The starting design is a 72-residue helical minibinder, modelled with its second and third helices lying across the β-strands of a bacterial DUF503 domain-containing protein.

Target sequence: MVIGSLRVLVEIPGNNSLKGKRRVVKSLMERIKNKFNVSVAEVEHQDEHRLATIGIALVTNDTAFANRVLNQIVNLVDEFGEVVLLDYLIEIV

Starting binder: MSEEYEAQVKLALRDIELLMEYYKDDPEIVEKLSKIADIIRAFDEESEEHSQFLLAVSFAARNLIEKKLASQ

Predicted structure:
């Protein structure tokens, strides 16, 4: 039994309002939840217009599965189009 | 949020804190566990996925503690 986590730091280019940021971030988190059986939350930068840190977590018996799912989520974020992926960190406990 | 869900959150966080205490001599594991706790604290809505994750975290934490104790 392992706990996998992913933190992604994203930029929302050209966004000038918290309302606009929250709409983009919610759309991204819903896309992730619709494709993967994972827990998702915004963990940092909640008050910033152009930055968000999104946390993703899962529990599984299969470390290789955790790595595959978390890497697929990184690819989804990188391809989302409304954000720029600045950095990410995958960890397994 | 329901009171049941809030209790699940508190239990999962308590189990992570206990796990960090058992692994306190491994700062890499403690740091990873702290980041997982931060994600749990950031949950702003109740969902089936969050509830299942919280229960699984508590189970995983207790299994990891048992494994640590068995290796002593």
């Amino acid at each position: 039994m392992v706990i996998g986590s992913l933190r992604v730091l994203v930029e929302i280019p050209g966004n000038n309002s918290l309302k606009g940021k929250r709409r983009v971030v919610k759309s991204l988190m819903e896309r992730i939840k619709n494709k993967f059986n994972v827990s998702v939350a915004e963990v940092e930068h909640q008050d910033e217009h152009r930055l968000a840190t999104i946390g993703i977590a899962l529990v599984t018996n299969d470390t290789a599965f955790a790595n595959r799912v978390l890497n697929q989520i990184v690819n989804l974020v990188d391809e989302f189009g409304e954000v720029v992926l600045l950095d990410y960190l995958i960890e397994i406990v | 949020m329901s009171e049941e869900y809030e209790a699940q959150v508190k239990l999962a966080l308590r189990d992570i804190e206990l796990l960090m205490e058992y692994y306190k001599d491994d700062p890499e594991i403690v740091e990873k566990l702290s980041k997982i706790a931060d994600i749990i604290r950031a949950f702003d809505e109740e969902s089936e996925e969050h509830s299942q994750f919280l229960l699984a975290v508590s189970f995983a934490a207790r299994n990891l503690i048992e494994k640590k104790l068995a290796s002593q």

Residues belong to the binder unless marked as the target's. On helix 2, Lys32, Leu33, Ile36, Ile39 and Ala42 cover a largely nonpolar surface including target Ile3, Val43, Gly55, Ala57 and Val93, while Lys35 forms a salt bridge with target Glu91. Phe43, in a loop, and His50, on helix 3, meet target Ser39. Phe53 rests on target Ser39, Ala57, Leu58 and Val59, and Phe59 and Ala60 reach target Met1. Every structure, gain, loss and neutral effect here is a computational estimate, not a measurement.

## Step 1: Ala42 and Ala60

With tyrosine in place of Ala42 and arginine in place of Ala60, predicted affinity decreases. Both keep their old partners, while Tyr42 adds target Gln46 and Arg60 hydrogen-bonds to the backbone of target Met1. These added contacts do not explain the decline.

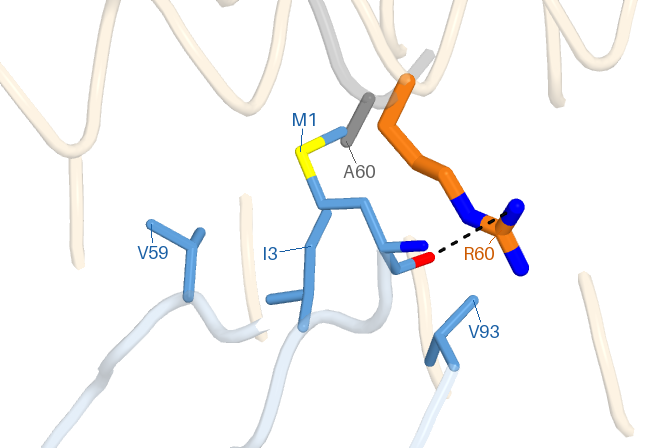
Arginine (orange) in place of Ala60 (gray), with target Met1, Ile3, Val59 and Val93 in blue. Only one of the repeated predictions is pictured each time, with dashes for its possible hydrogen bonds; only those that persist from model to model count as bonds in the text.

## Step 2: Glu45 and Glu49

Proline in place of Glu45 and tryptophan in place of Glu49 are predicted to weaken binding greatly. Glu45 has no stable target contact, Glu49 only grazes target Asn37 to Ser39, and the variant cannot be placed reliably. A stiffened loop or an oversized ring could be responsible.

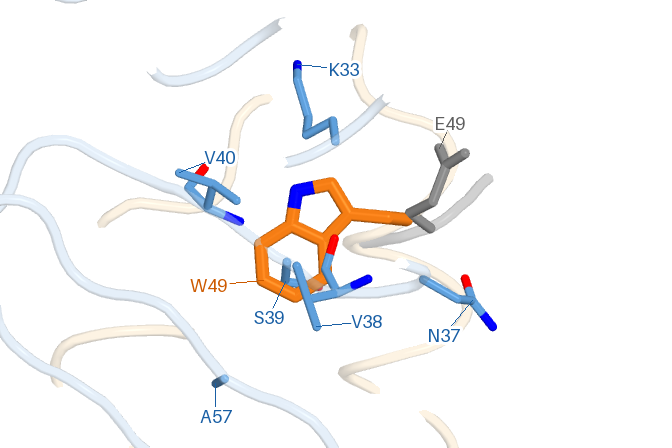
Tryptophan in place of Glu49, overlaid on the incumbent's pose near target Asn37, Val38 and Ser39.

## Step 3: Ile29 and Glu49

Serine in place of Ile29 and glutamine in place of Glu49 leave predicted affinity essentially unchanged. Position 29 loses a faint contact with target Val93, and Gln49 gains a hydrogen bond to target Asn37. These peripheral effects may be small or may cancel. The starting design remains the incumbent.

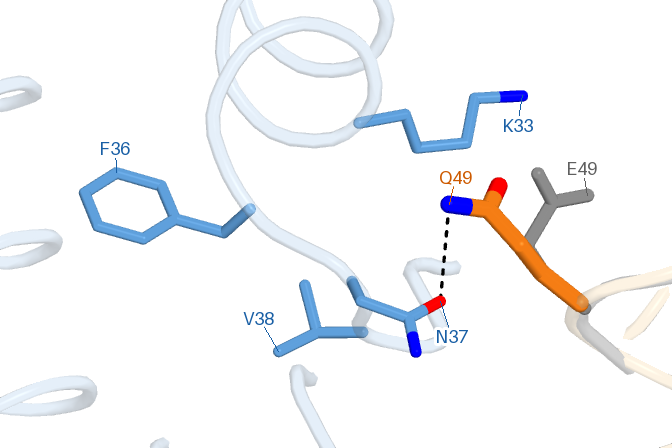
Glutamine in place of Glu49, beside target Lys33, Phe36, Asn37 and Val38.

## Step 4: Leu33 and Ile39

With phenylalanine in place of Leu33 and glutamate in place of Ile39, the modelled interface deteriorates sharply. No dependable binding geometry emerges. In the incumbent, Leu33 touches target Val93 and Ile39 covers target Val43, Gly55 and Ala57. Burying a carboxylate on that nonpolar patch is probably costly, though Phe33 may contribute.

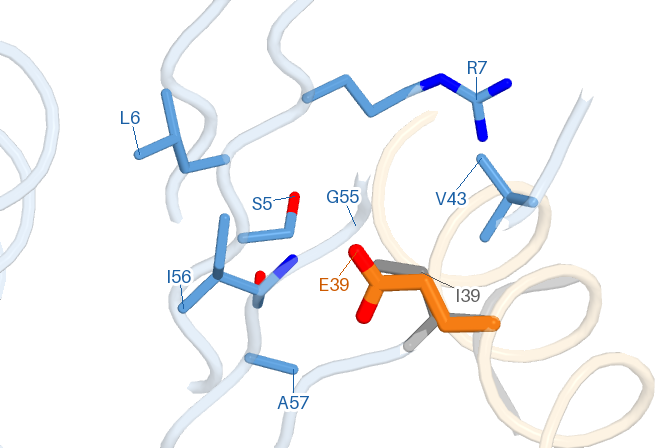
Glutamate in place of Ile39, superimposed on the incumbent's pose by target Val43, Gly55 and Ala57.

## Step 5: Ile39 and Phe53

Glutamate in place of Ile39, now with tyrosine in place of Phe53, brings a large decrease in predicted affinity. The binder's position becomes uncertain. Both substitutions put polar groups on side chains that normally meet target Ala57, where shedding water may go uncompensated.

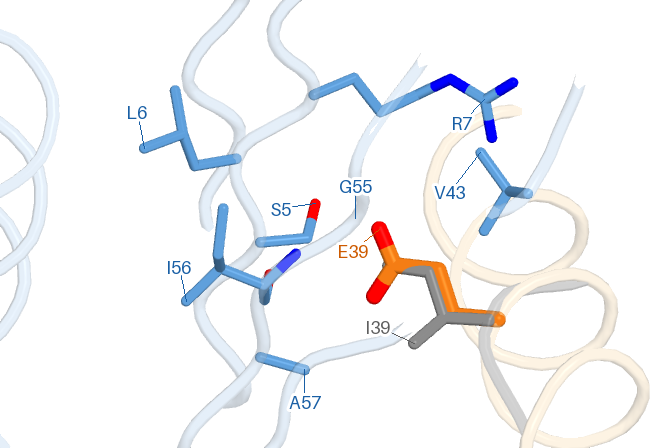
Glutamate in place of Ile39, laid onto the incumbent's pose near target Arg7, Val43 and Ala57.

## Step 6: Ile39 and Asp44

Lysine in place of Ile39 and asparagine in place of Asp44 are predicted to weaken binding severely, and no convincing complex forms. Asp44 has no lasting target contact, so suspicion falls on Lys39. The patch under Ile39 seems to suit neither charge, although neither is tested alone.

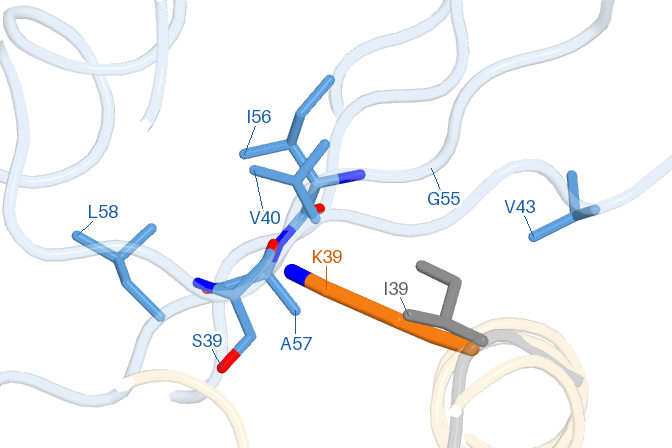
Lysine in place of Ile39, overlaid on the incumbent's pose by target Val43, Gly55 and Ala57.

## Step 7: His50 and Leu64

Given methionine in place of His50 and proline in place of Leu64, the modelled interface deteriorates greatly. His50 lies against target Ser39 and Leu64 brushes target Met1, but their replacements cannot be located with confidence. Proline lacks a backbone amide hydrogen and may disrupt helix 3; methionine's share is unknown.

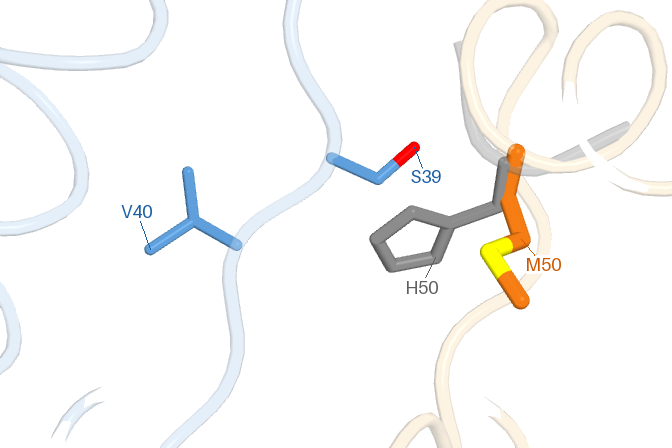
Methionine in place of His50, with target Ser39 and Val40.

## Step 8: Lys35 and Phe53

With glycine in place of Lys35 and tyrosine in place of Phe53, predicted affinity decreases. Tyr53 keeps phenylalanine's partners, but the salt bridge to target Glu91 disappears and Ile39 loses target Ala57. The missing charge pair and glycine's poor helix propensity are plausible causes, as is the added hydroxyl.

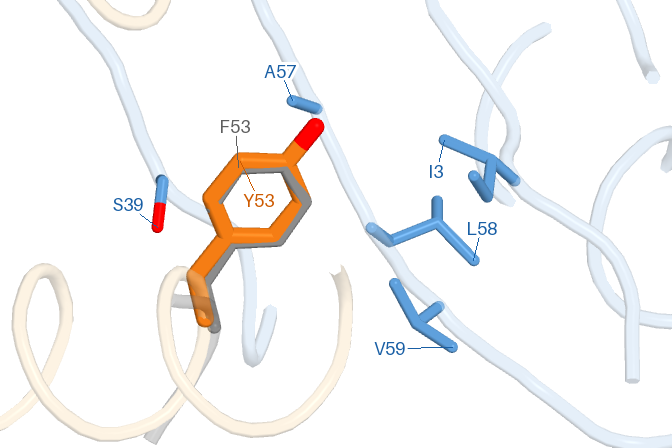
Tyrosine in place of Phe53, among target Ser39, Ala57, Leu58 and Val59.

## Step 9: Phe53 and Val57

Glutamine in place of Phe53 and phenylalanine in place of Val57 are predicted to weaken binding. Gln53 retains only target Ser39. Phe57 reaches target Ile3, Ala57 and Val59, where valine only skims the last, yet a ring one helical turn away apparently cannot stand in for the original.

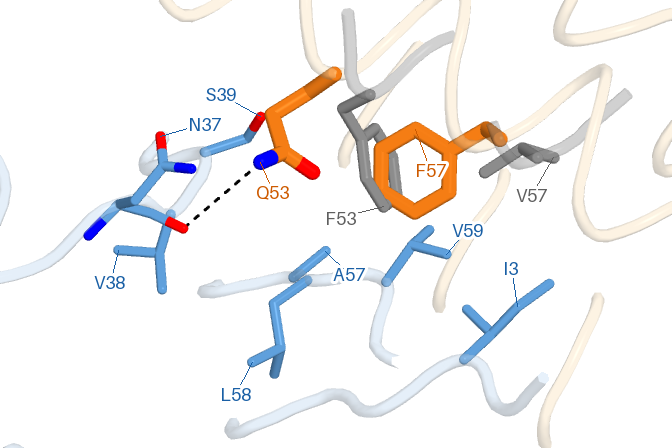
Glutamine in place of Phe53 and phenylalanine in place of Val57, with target Ile3, Ser39, Ala57 and Val59.

## Step 10: Lys32 and Phe53

With arginine in place of Lys32 and tyrosine in place of Phe53, predicted affinity decreases steeply, leaving no trustworthy pose. Lys32 normally lies along target Glu91 and Val93. Since Tyr53 still docks in step 8, the broader arginine tip, or the combination, may be the added burden.

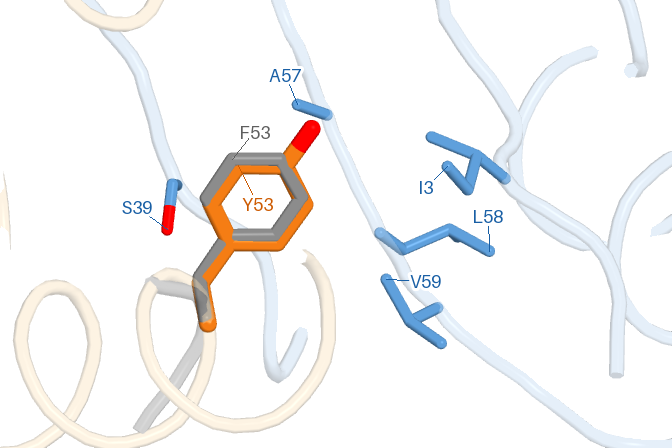
Tyrosine in place of Phe53, near target Ile3, Ser39, Ala57 and Val59.

## Step 11: Glu49 and Phe53

Leucine in place of Glu49 and lysine in place of Phe53 make the modelled interface deteriorate severely. The new contacts cannot be resolved. A likely cost is exchanging the ring over target Ala57, Leu58 and Val59 for a charge that prefers water.

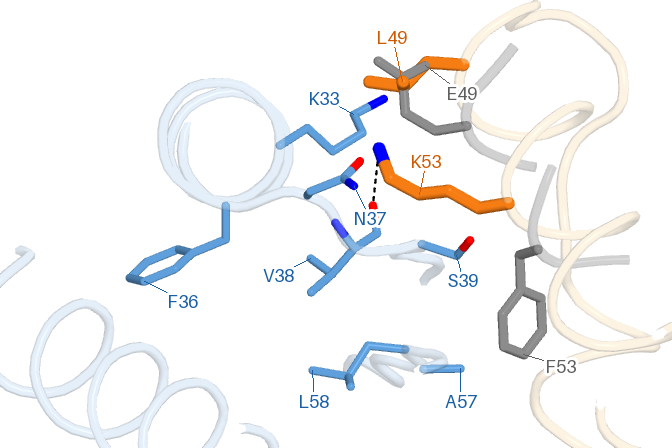
Lysine in place of Phe53 and leucine in place of Glu49, with target Asn37, Ser39 and Ala57.

## Step 12: His50

Asparagine in place of His50 is predicted to strengthen binding greatly. Histidine simply rests against target Ser39, whereas the shorter amide hydrogen-bonds to it, which probably accounts for the gain. This comes despite Glu45 now sitting near the like-charged target Glu30. The variant becomes the incumbent.

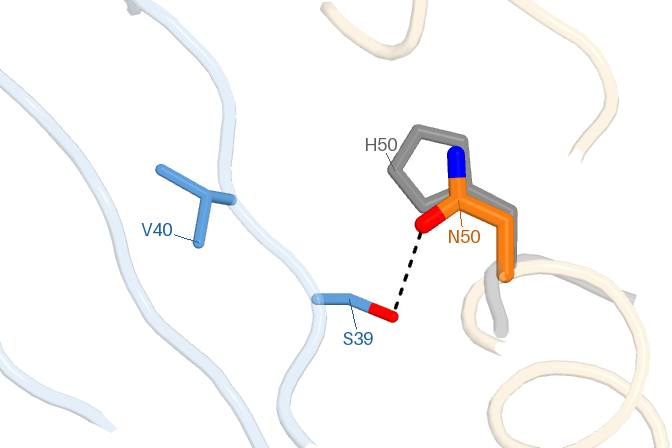
Asparagine in place of His50, beside target Ser39 and Val40.

## Step 13: Ala42 and Phe59

With isoleucine in place of Ala42 and valine in place of Phe59, predicted affinity decreases sharply and the pose is uncertain. The original residues touch target Val43 and Met1, respectively. Both replacements are β-branched, which helices tend to disfavor, and Ile42 may also crowd the sheet.

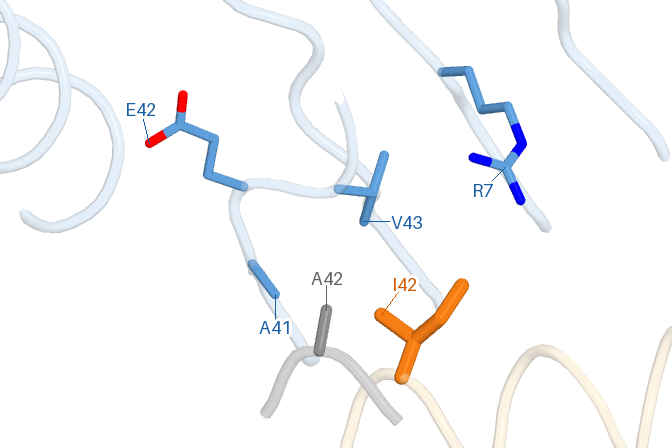
Isoleucine in place of Ala42, with target Arg7, Ala41, Glu42 and Val43.

## Step 14: Glu48 and Phe59

With proline in place of Glu48 and alanine in place of Phe59, the modelled interface improves, and both are carried forward. Position 48 makes no persistent target contact either way, and Ala59 still touches target Met1. The contacts offer no clear explanation, though proline can suit the start of a helix.

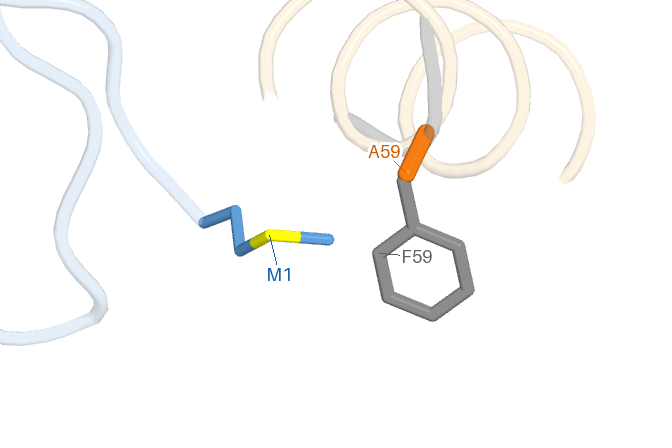
Alanine in place of Phe59, next to target Met1.

## Step 15: Ala42 and Phe53

Isoleucine in place of both Ala42 and Phe53 is predicted to weaken binding greatly. Ile42 keeps target Val43, but Ile53 holds only target Ala57 and Leu58, giving up Ser39 and Val59. Lys32 and Leu33 also lose contacts with target Glu91 and Val93, respectively, suggesting that helix 2 shifts.

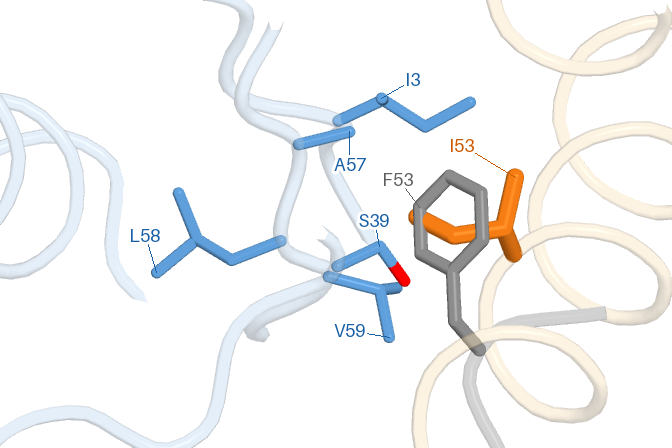
Isoleucine in place of Phe53, among target Ser39, Ala57, Leu58 and Val59.

## Step 16: Phe53

Alanine in place of Phe53, on its own, decreases predicted affinity. The methyl group scarcely reaches target Ser39 and leaves the ring's other partners, while Ile39 loses target Ala57. New contacts elsewhere, including a backbone hydrogen bond between Glu49 and target Ser39, apparently fail to compensate.

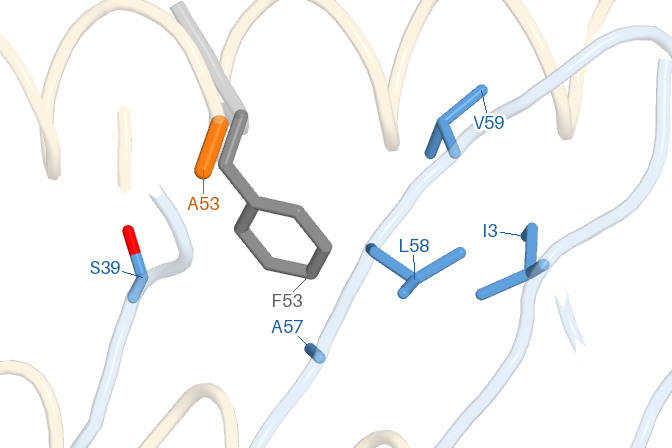
Alanine in place of Phe53, with target Ile3, Ser39, Ala57, Leu58 and Val59.

## Step 17: Leu19 and Phe43

With alanine in place of Leu19 and glutamine in place of Phe43, predicted affinity increases, and both join the incumbent. Position 43 trades packing against target Ser39 and Ala41 for a hydrogen bond to the backbone of target Val40. Ile39 exchanges target Val43 and Ala57 for Ile56. Satisfying a strand's backbone is a plausible benefit, though Ala19, on helix 1 and out of steady contact, could act indirectly.

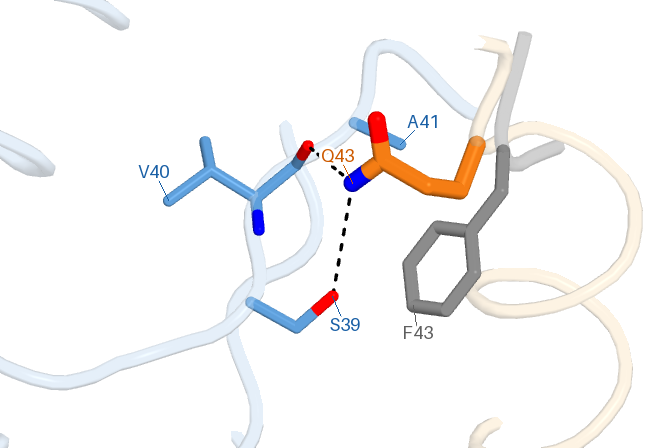
Glutamine in place of Phe43, beside target Ser39, Val40 and Ala41.

## Step 18: Gln52 and Phe53

With glutamate in place of Gln52 and alanine in place of Phe53, the modelled interface deteriorates. Neither residue at position 52 engages the target consistently. The ring's packing goes, as does the hydrogen bond from Asn50 to target Ser39.

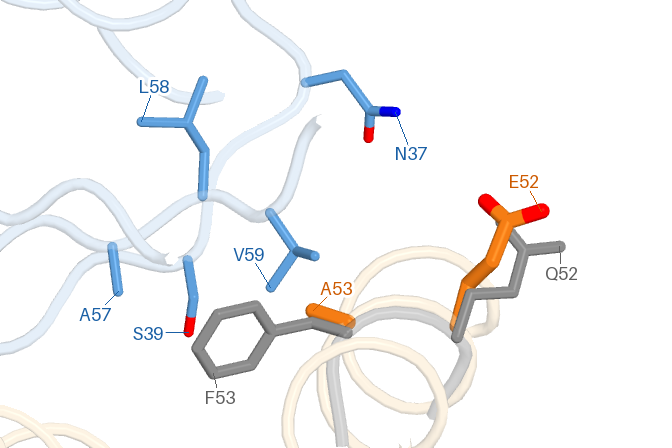
Alanine in place of Phe53 and glutamate in place of Gln52, with target Asn37, Ser39, Ala57 and Val59.

## Step 19: Phe53

Alanine in place of Phe53, alone in the current incumbent, is predicted to weaken binding greatly. Again both the ring's packing and the Asn50 hydrogen bond vanish. The penalty exceeds that in step 16, perhaps because the ring here also helps hold Asn50 against target Ser39.

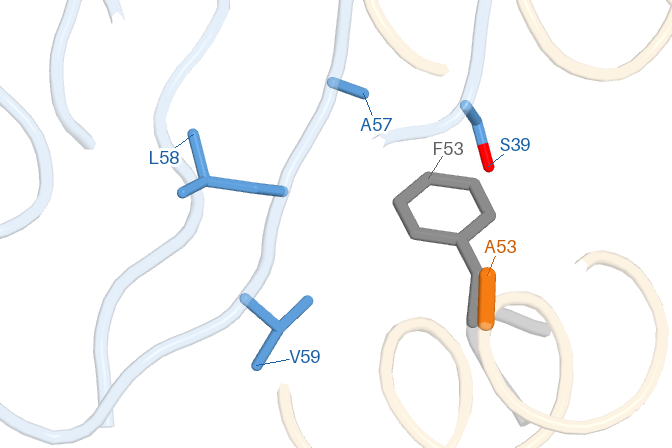
Alanine in place of Phe53, near target Ser39, Ala57, Leu58 and Val59.

## The resulting design

The best design is the incumbent from step 17: MSEEYEAQVKLALRDIELAMEYYKDDPEIVEKLSKIADIIRAQDEESPENSQFLLAVSAAARNLIEKKLASQ

It carries Ala19, Gln43, Pro48, Asn50 and Ala59. Its interface is modelled with confidence, and its predicted affinity is far above that of the start.

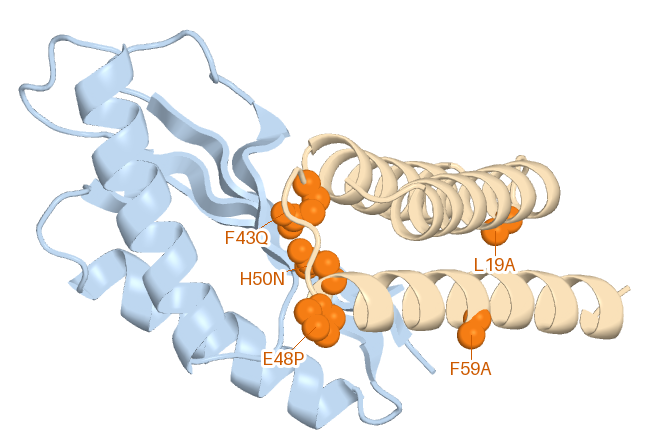
The final complex, with the target pale blue, the binder pale orange and side chains that differ from the start as orange spheres.

## What this target wants

The predictions favor a nonpolar center over the target's sheet. Phenylalanine at binder position 53, spanning target Ser39, Ala57, Leu58 and Val59, has the firmest support: every variant replacing it fares worse. Isoleucine at 39 appears to suit the surface around target Gly55, while Leu33 and Ile36 cover target Val93 and Ile3.

Beside that center, the predictions favor neutral amides that form hydrogen bonds: Asn50 to target Ser39, the only gain isolated by a single substitution, and probably Gln43 to the backbone of target Val40. The final model also pairs Lys35, Asp38 and Glu45 with target Glu91, Arg7 and Lys33, respectively. Alanine suffices at 42, 59 and 60.

The predictions argue against losing the Phe53 ring and, on the weaker evidence of paired substitutions, against charge at 39 or 53, bulk at 42, and glycine or proline well inside the binding helices.